# Shaping an antibody interface on a MarR family regulator

The surface this antibody covers combines helices, strands and nearby loops, with methionines and other nonpolar side chains set among arginines, serines and other polar residues. It belongs to a MarR family DNA-binding transcriptional regulator from Actinomycetota, and the sequence used may be one domain of that protein.

Target sequence: MGTSEERELVGQWRELMTCYNKVACDLDRELQDQHGLGLSEFEALDRLIESGQEKLRMHELAEGMYLSQSAFSRTVARLERAGLVGRSMCMDDRRAMFVKPTDDGRARHAEARDTHRKVLGHHLG

The binder is an antibody Fv, made of a heavy variable domain (VH) and a light variable domain (VL), each with three binding loops called CDRs.

Starting design: VH: QVQLVQSGAEVKKPGASVKVSCKASGYNFLSLDINWVRQAPGQGLEWMGDIDPGDGSTQYDKKFQGRVTMTRDTSISTAYMELSRLRSDDTAVYYCARESLLGGWPVGMDVWGQGTTVTVSS VL: DIQMTQSPSFLSASVGDRVTITCRASYGNEIDLAWYQQKPEKAPKRLIYAASILDSGVPSRFSGSGSGTEFTLTISSLQPEDFATYYCQQFDGLSWTFGQGTKLEIK

The two are predicted to dock like this:
Amino acid sequence: MGTSEERELVGQWRELMTCYNKVACDLDRELQDQHGLGLSEFEALDRLIESGQEKLRMHELAEGMYLSQSAFSRTVARLERAGLVGRSMCMDDRRAMFVKPTDDGRARHAEARDTHRKVLGHHLG
Amino acid sequence: QVQLVQSGAEVKKPGASVKVSCKASGYNFLSLDINWVRQAPGQGLEWMGDIDPGDGSTQYDKKFQGRVTMTRDTSISTAYMELSRLRSDDTAVYYCARESLLGGWPVGMDVWGQGTTVTVSS
Amino acid sequence: DIQMTQSPSFLSASVGDRVTITCRASYGNEIDLAWYQQKPEKAPKRLIYAASILDSGVPSRFSGSGSGTEFTLTISSLQPEDFATYYCQQFDGLSWTFGQGTKLEIK
């Protein structure tokens, strides 16, 4: 791979990073201003609710979010303190740890979802 | 087996800095956070902060914000905690501890280093 | 910030006694509650996590219970090796907070 090909590859990567950061910044700002949710908090709710399941295992939610362990736990804790999700443990299911949206969480998600999709459509549409 | 081995005791003067090392073995160093906890003589345990060794991200208790720096060197499976502008009330035993998970959620610290005594005196 | 209060701060008891140590949090979830034992000049050792789950190798005389804001550590029949200081700890999703400790002396 030549030096010209390397520059082109790095350029493509930086373009992708720039686009991501722009969209993520706008999403985070709009979600926070209109709905009191950060981007990561909304993404967690969206994945929980769009899964079609009543609840998810904690590690399943974590895998889908591509966050560090600390960023993930902070996200879930903020949602729980806001009353938007609940955490539970099932002793019978080999000590499985679950996360589930509350009724308030579903309501907040429904309101914020329109904002999220609008911002995405503006940048990626 | 799984263990955390810390650097030896340090004696420092007020205003200096100290850097304590914590070498992990027996598990994948990148998979679990390293926490730092100190204990002044005759006192309880005090959480200082943590580091994710995978990406190097850190969180510090507000009490130490601005004076503490936590780092790691993944090539030698070692975490570091540096405390600057030392005062006599920073005299304590400093521990590193491995965070443990239950179903992906932090549930405490299951493996501890032996502790590093730092004495700050004029 | 979670505030943690242990009681009692100091306890003296005899071998064979049943001992109970209480930890109160300003808020929290039992999933986030752990208990530690620390003997003089040693690192802490986790005994219990998620309020009630014993760590591997911890004797069955130790148990944990509680929910909401109040939790207990119980030693059902005190042994000489149980002389130590005990700490509760809670996680708030970002940071860890320890109780101030309970020093247990064996008569």

Every structure and binding effect described here is computed, not measured. Numbering runs sequentially along each chain. Binder residues are marked VH or VL, and unmarked residues belong to the target. Each mutant is compared with the parent, meaning the best design up to that point.

## VH CDR3 and its surroundings

What happens with glutamate in place of VH Gly103 and glutamine in place of VL Asn29? The glycine only grazes target Met58, His59 and Met97, while the asparagine hydrogen-bonds to Glu80.

Prediction: Computed binding goes up, and this mutant becomes the parent. VH Glu103 forms a salt bridge with Arg57, hydrogen-bonds to His59 and rests against Met58, His59, Ala96 and Met97. VL Gln29 keeps the bond to Glu80. Elsewhere, VL Ser52 gains a hydrogen bond to Arg94, while VL Tyr27 leaves Arg81 and VL Ile53 leaves Met89. An acidic side chain filling space beside an arginine is a plausible benefit, though this comparison cannot separate the two mutations.

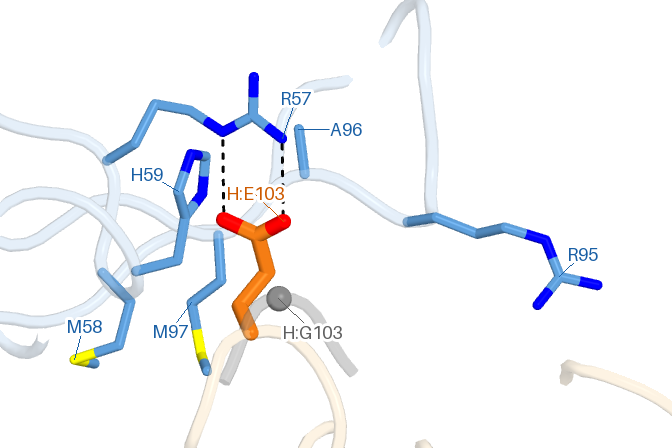
Glutamate (orange) in place of VH Gly103 (gray), with target residues including Arg57, His59 and Met97 in blue. Each close-up shows one of several predicted models, with close polar atoms joined by dashes; the description keeps to bonds found in a majority of the models.

How does the design respond to proline in place of VH Ser57 together with tyrosine in place of VH Glu103? The serine has only a faint contact with target Arg74, and the glutamate engages Arg57, Met58, His59, Ala96 and Met97.

Prediction: This mutant is expected to be a much weaker binder, so the parent stays. VH Pro57 remains at the fringe of Arg74. VH Tyr103 gives up the glutamate's contacts to lie against Arg95 and hydrogen-bond to its backbone, and VH Leu102 loses its own contact with Arg95. The missing charge pair probably matters, but the proline could also strain its loop.

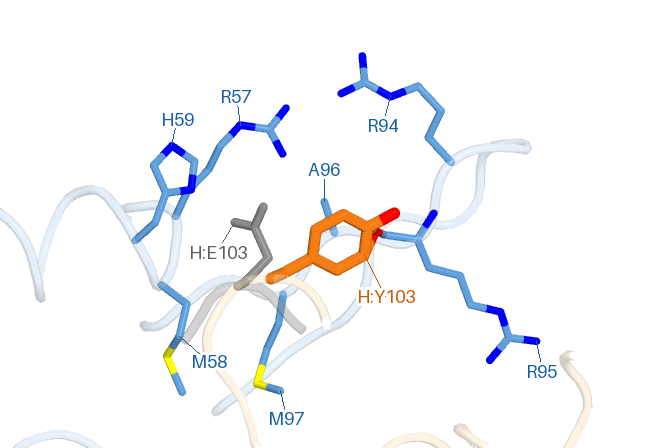
Tyrosine in place of VH Glu103, shown with target Arg57, His59, Arg95 and Met97.

What follows from methionine in place of VH Gly104 and alanine in place of VL Leu94? The glycine brushes target Gln69 and Phe72, and the leucine leans on Arg74.

Prediction: Predicted binding is essentially unchanged, and neither mutation is kept. VH Met104 reaches His59, Ala62, Gln69 and Phe72, and its backbone hydrogen-bonds to Gln69. VL Ala94 has no lasting contact with the target. A gain at one site may cancel a loss at the other, or both may matter little.

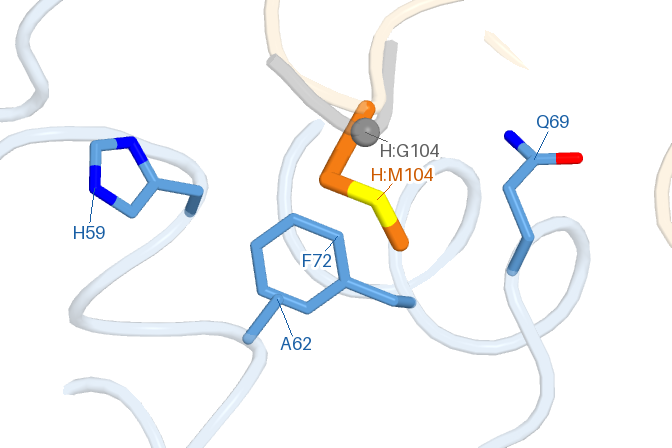
Methionine in place of VH Gly104, with target His59, Ala62, Gln69 and Phe72.

VH Pro106 sits against target Ser73. What does serine in place of this proline do?

Prediction: Predicted affinity is much lower, and the proline stays. VH Ser106 hardly reaches Ser73. The backbone of VH Gly104 gains a hydrogen bond to that residue, but VH Glu103 no longer fits against Met58 and His59. Proline's ring restricts the backbone, so it likely holds the loop in a shape that positions its neighbours.

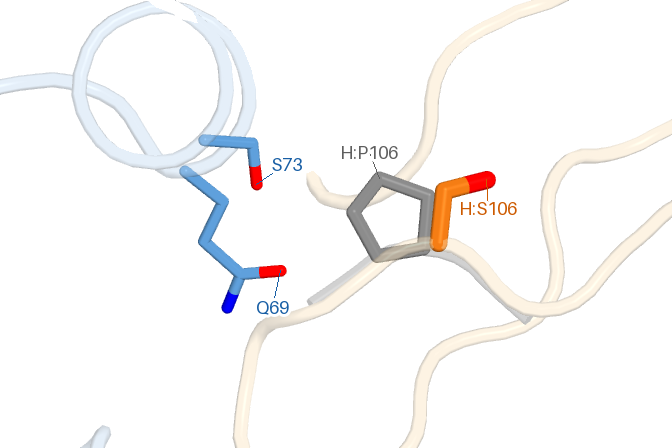
Serine in place of VH Pro106, with target Gln69 and Ser73.

What about serine in place of VH Gly104, which lies just within reach of target Gln69 and Phe72?

Prediction: Predicted binding is improved, making this the new parent. VH Ser104 settles against His59. A small polar side chain may suit the space beside the histidine while making the loop less flexible. Methionine also reached His59 without a net gain, but its companion mutation prevents a clean comparison.

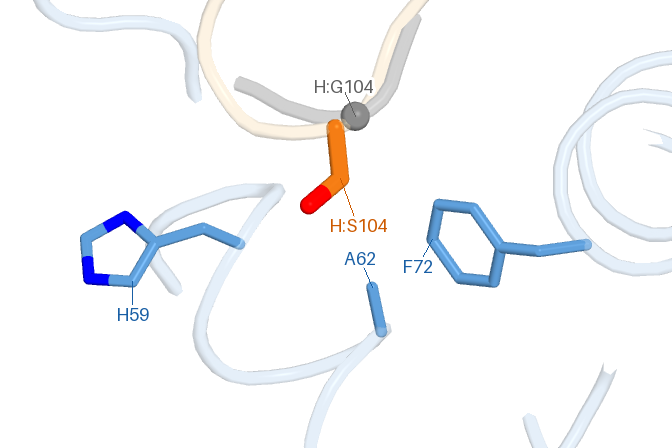
Serine in place of VH Gly104, with target His59, Ala62 and Phe72.

In this parent, VH Pro106 still rests on target Ser73. How does threonine fare in its place?

Prediction: Computed binding goes down, and the parent is retained. VH Thr106 only skims Ser73. Hydrogen bonds disappear between VH Asp52 and Ser70, and between VH Glu103 and the His59 backbone. As with serine here, the effects spread beyond the mutated site, which fits a structural role for the proline.

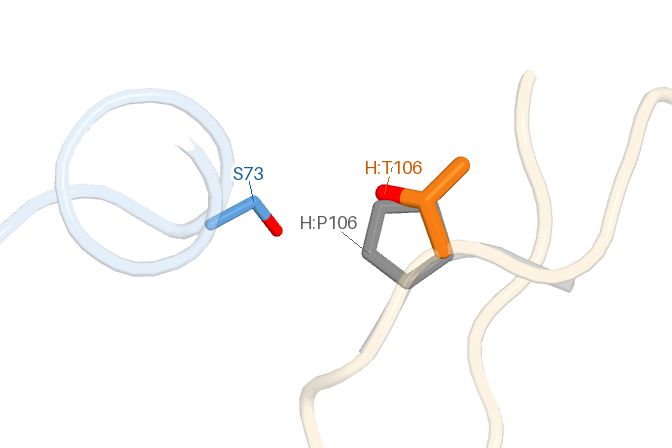
Threonine in place of VH Pro106, with target Ser73.

## The flanking CDR1 and CDR2 loops

What is the effect of leucine in place of VH Asp52 combined with asparagine in place of VL Asp32? The VH aspartate hydrogen-bonds to target Ser68 and Ser70 and lies against the latter. The VL aspartate forms a salt bridge with Arg87.

Prediction: Predicted binding is greatly reduced, and both mutations are dropped. The antibody cannot be placed reliably on the target, so there are no new contacts to interpret. Leucine's side chain cannot hydrogen-bond to serines, and asparagine lacks the charge that complements arginine. Either loss, or both, could be responsible.

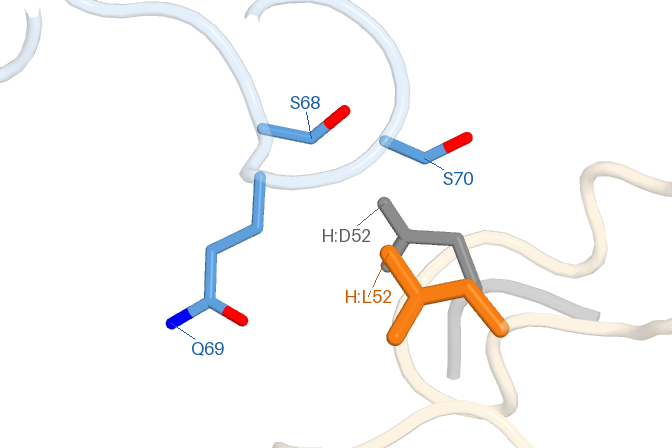
Leucine in place of VH Asp52, with target Ser68, Gln69 and Ser70.

VL Tyr27 makes only glancing contact with target Arg81 in the current parent. What happens with asparagine in its place?

Prediction: Predicted affinity is about the same, and the tyrosine stays. VL Asn27 has no persistent partner on the target. VH Glu103 loses contacts with His59, and VL Asp92 loses a salt bridge with Arg81. Removing a marginal tyrosine contact may cost little, although the contacts do not explain why the other losses are tolerated.

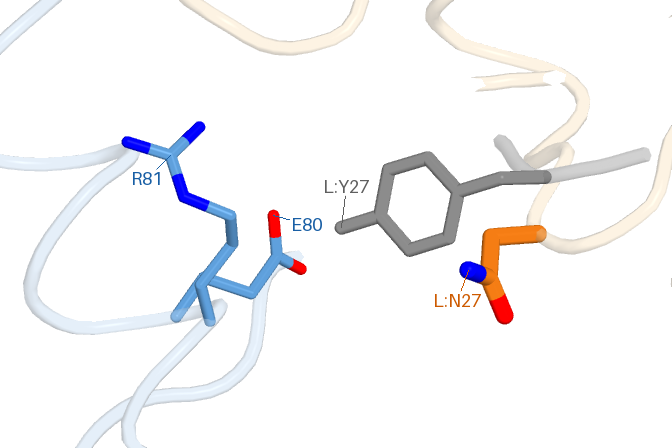
Asparagine in place of VL Tyr27, with target Glu80 and Arg81.

What does histidine do in place of VH Asp33, a residue that hydrogen-bonds to target Ser70?

Prediction: The mutant is expected to be a stronger binder and takes over as the parent. VH His33 lies against Gln69. VL Phe91 now meets Ser73, and the backbone of VL Gly93 hydrogen-bonds to Ser73 and to the Arg74 backbone. In exchange, hydrogen bonds from VH Asp52 to Ser70 and from VH Glu103 to His59 are lost, as is the contact of VH Pro106 with Ser73. The ring may give Gln69 a broader surface to rest on and seat VL more closely against this helix.

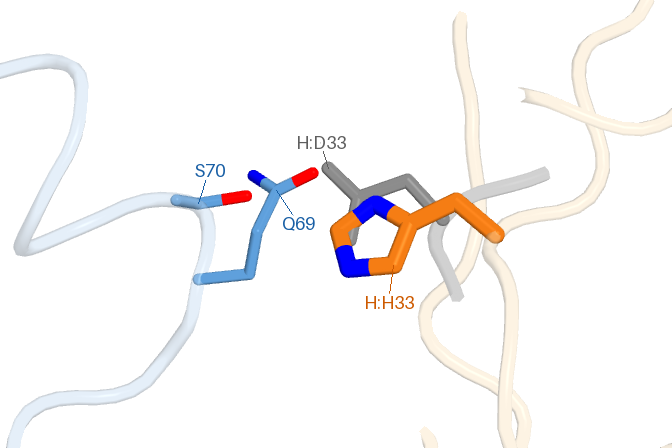
Histidine in place of VH Asp33, with target Gln69 and Ser70.

VL Gln29 hydrogen-bonds to target Glu80. What if asparagine, the starting residue, returns in its place?

Prediction: Computed binding holds roughly level, so the parent keeps glutamine. VL Asn29 also bonds to Glu80 and adds a contact with Arg87, while VH Glu103 loses touch with Ala96. Either amide seems adequate here. This suggests that VH Glu103 supplied most of the first mutant's gain, although the background has since changed.

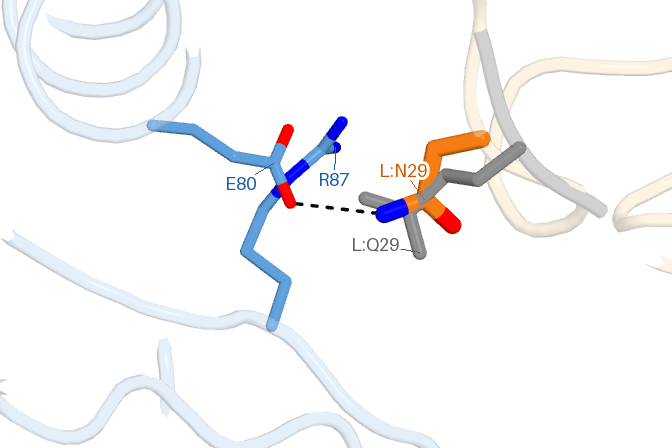
Asparagine in place of VL Gln29, with target Glu80 and Arg87.

How does lysine fare in place of VH Ser31, which has no consistent contact with the target?

Prediction: Predicted binding is effectively unchanged, and the serine stays. VH Lys31 finds no stable partner either, though VH Glu103 regains a hydrogen bond to His59. The lysine probably faces solvent, where added length and charge have little effect.

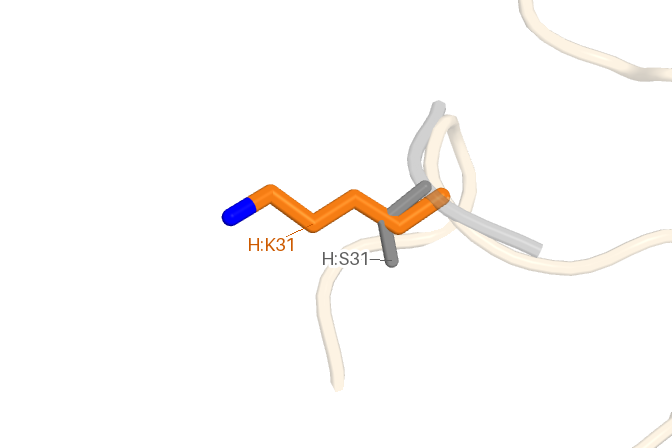
Lysine in place of VH Ser31, with no target residue near enough to be drawn.

In the present parent, VL Tyr27 lies against target Arg81 and hydrogen-bonds to it. What comes of glutamine in place of this tyrosine?

Prediction: Predicted affinity is lower, and the mutation is set aside. VL Gln27 keeps no hold on the target. New contacts from VL Ala50 to Met89 and from the VL Asp92 backbone to Arg81 apparently do not compensate. Tyrosine offers arginine both a flat ring and a hydroxyl. It was scarcely engaged when asparagine replaced it, which may explain why that earlier mutation was tolerated.

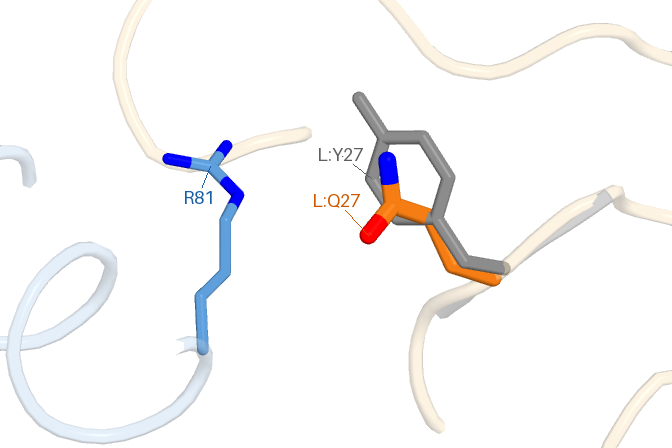
Glutamine in place of VL Tyr27, with target Arg81.

## VH CDR3 across the helices and strands

What results from glutamine in place of VH Glu103 plus serine in place of VH Trp105? The glutamate pairs with target Arg57, bonds to the His59 backbone and touches Ala96 and Met97. The tryptophan spans Met58, Ser73, Val76, Arg87 and Met97.

Prediction: Computed binding goes down sharply, and the parent stands. No dependable bound arrangement emerges. Glutamine removes the charge facing Arg57, and serine is far too small to cover the largely nonpolar patch beneath the tryptophan. Both are plausible costs, but their shares cannot be separated.

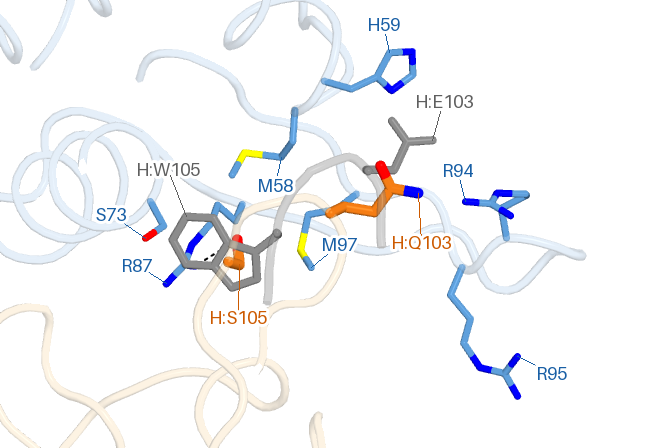
Glutamine in place of VH Glu103 and serine in place of VH Trp105, with target Met58, His59, Ser73, Arg87 and Met97.

VH Pro106 now rests against target Gln69. What does glutamine do in its place?

Prediction: This mutant is expected to be a far weaker binder and is not carried forward. VH Gln106 makes no sustained contact, and the antibody sits differently on the target. Serine, threonine and glutamine all fall short here, which suggests that a polar side chain cannot substitute for proline's control of loop shape.

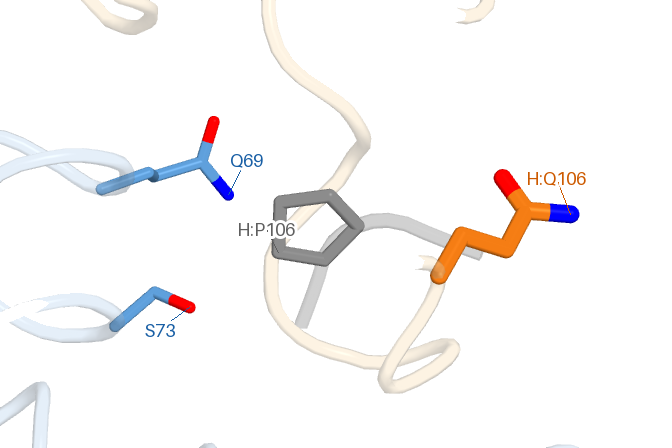
Glutamine in place of VH Pro106, with target Gln69 and Ser73.

## VL CDR1 beside target Arg87

What happens with tyrosine in place of VL Asp32, the salt-bridge partner of target Arg87?

Prediction: Predicted binding is severely reduced, so the aspartate stays. The modelled complex is too uncertain for contacts to be assigned. This single mutation shows that the position is sensitive in its own right. Lost charge would fit both this result and the double mutant carrying asparagine here, though tyrosine's bulk may also interfere.

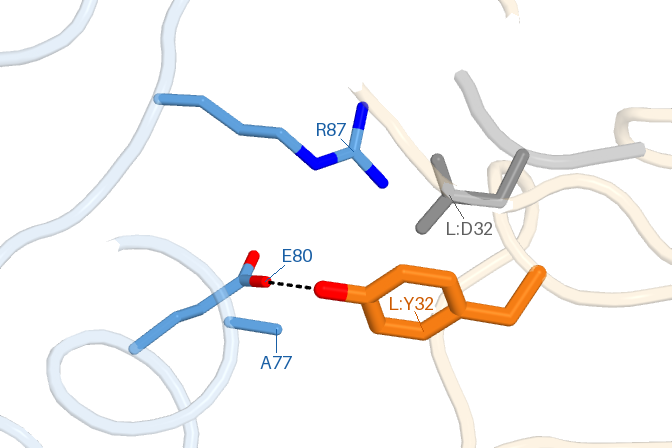
Tyrosine in place of VL Asp32, with target Ala77, Glu80 and Arg87.

How does the design respond to phenylalanine in place of VL Ile31, which lies across target Arg87, Ser88, Met89 and Met97?

Prediction: Predicted affinity stays about the same, and the isoleucine is retained. VL Phe31 covers the same residues. This strand surface appears to accept either a branched or an aromatic nonpolar side chain, with no evident reward for extra size.

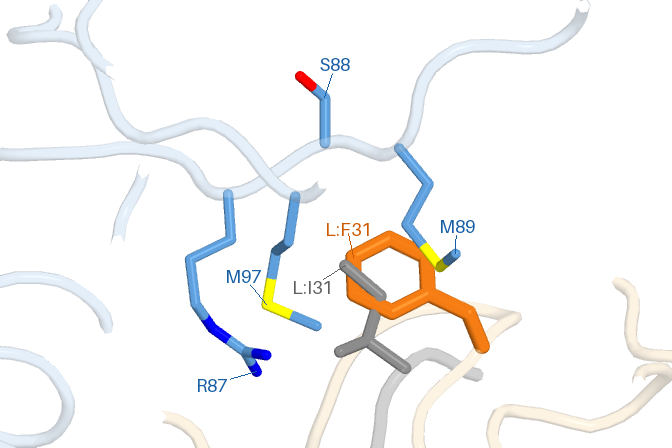
Phenylalanine in place of VL Ile31, with target Arg87, Ser88, Met89 and Met97.

## The interface as a whole

The best design carries histidine in place of VH Asp33, glutamate in place of VH Gly103, serine in place of VH Gly104 and glutamine in place of VL Asn29. Its predicted affinity is much higher than that of the starting design, and its interface is modelled with confidence.

Final design: VH: QVQLVQSGAEVKKPGASVKVSCKASGYNFLSLHINWVRQAPGQGLEWMGDIDPGDGSTQYDKKFQGRVTMTRDTSISTAYMELSRLRSDDTAVYYCARESLLESWPVGMDVWGQGTTVTVSS VL: DIQMTQSPSFLSASVGDRVTITCRASYGQEIDLAWYQQKPEKAPKRLIYAASILDSGVPSRFSGSGSGTEFTLTISSLQPEDFATYYCQQFDGLSWTFGQGTKLEIK

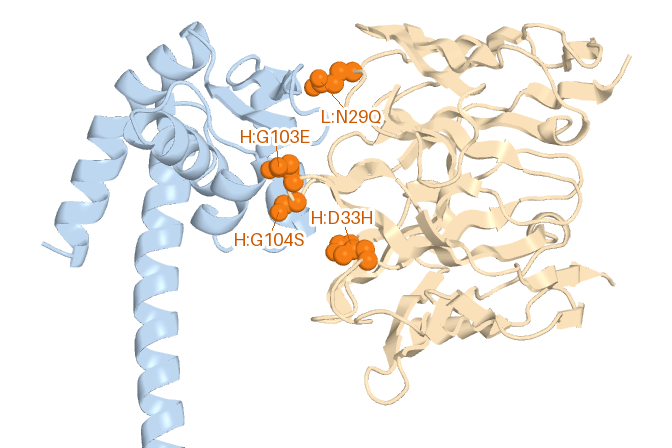
The whole final complex, with the target in pale blue, the binder in pale orange and the side chains that differ from the start as orange spheres.

The predictions favor an interface built around VH CDR3. Acidic VH Glu103 faces Arg57 and His59, small polar VH Ser104 hydrogen-bonds to His59, and VH Pro106 probably sets the loop's shape. Bulky VH Trp105 covers the patch around Met58, Val76 and Met97, although its contribution is never tested alone. Beside this loop, histidine is preferred to aspartate at VH position 33, against Gln69.

In VL, the predictions favor aspartate at position 32 opposite Arg87, and tyrosine at position 27 where it engages Arg81. There is more freedom at VL position 29, where either amide reaches Glu80, and at VL position 31, where isoleucine and phenylalanine serve alike.

The computed results argue against replacing VH Pro106 with a polar residue, removing the acids that face Arg57 and Arg87, or shrinking well-seated aromatic side chains. A nonpolar residue in place of VH Asp52 is also suspect. The cautions about VH Asp52, VH Glu103 and VH Trp105 come from paired mutations, so the firmest advice is to keep VH Pro106 and VL Asp32.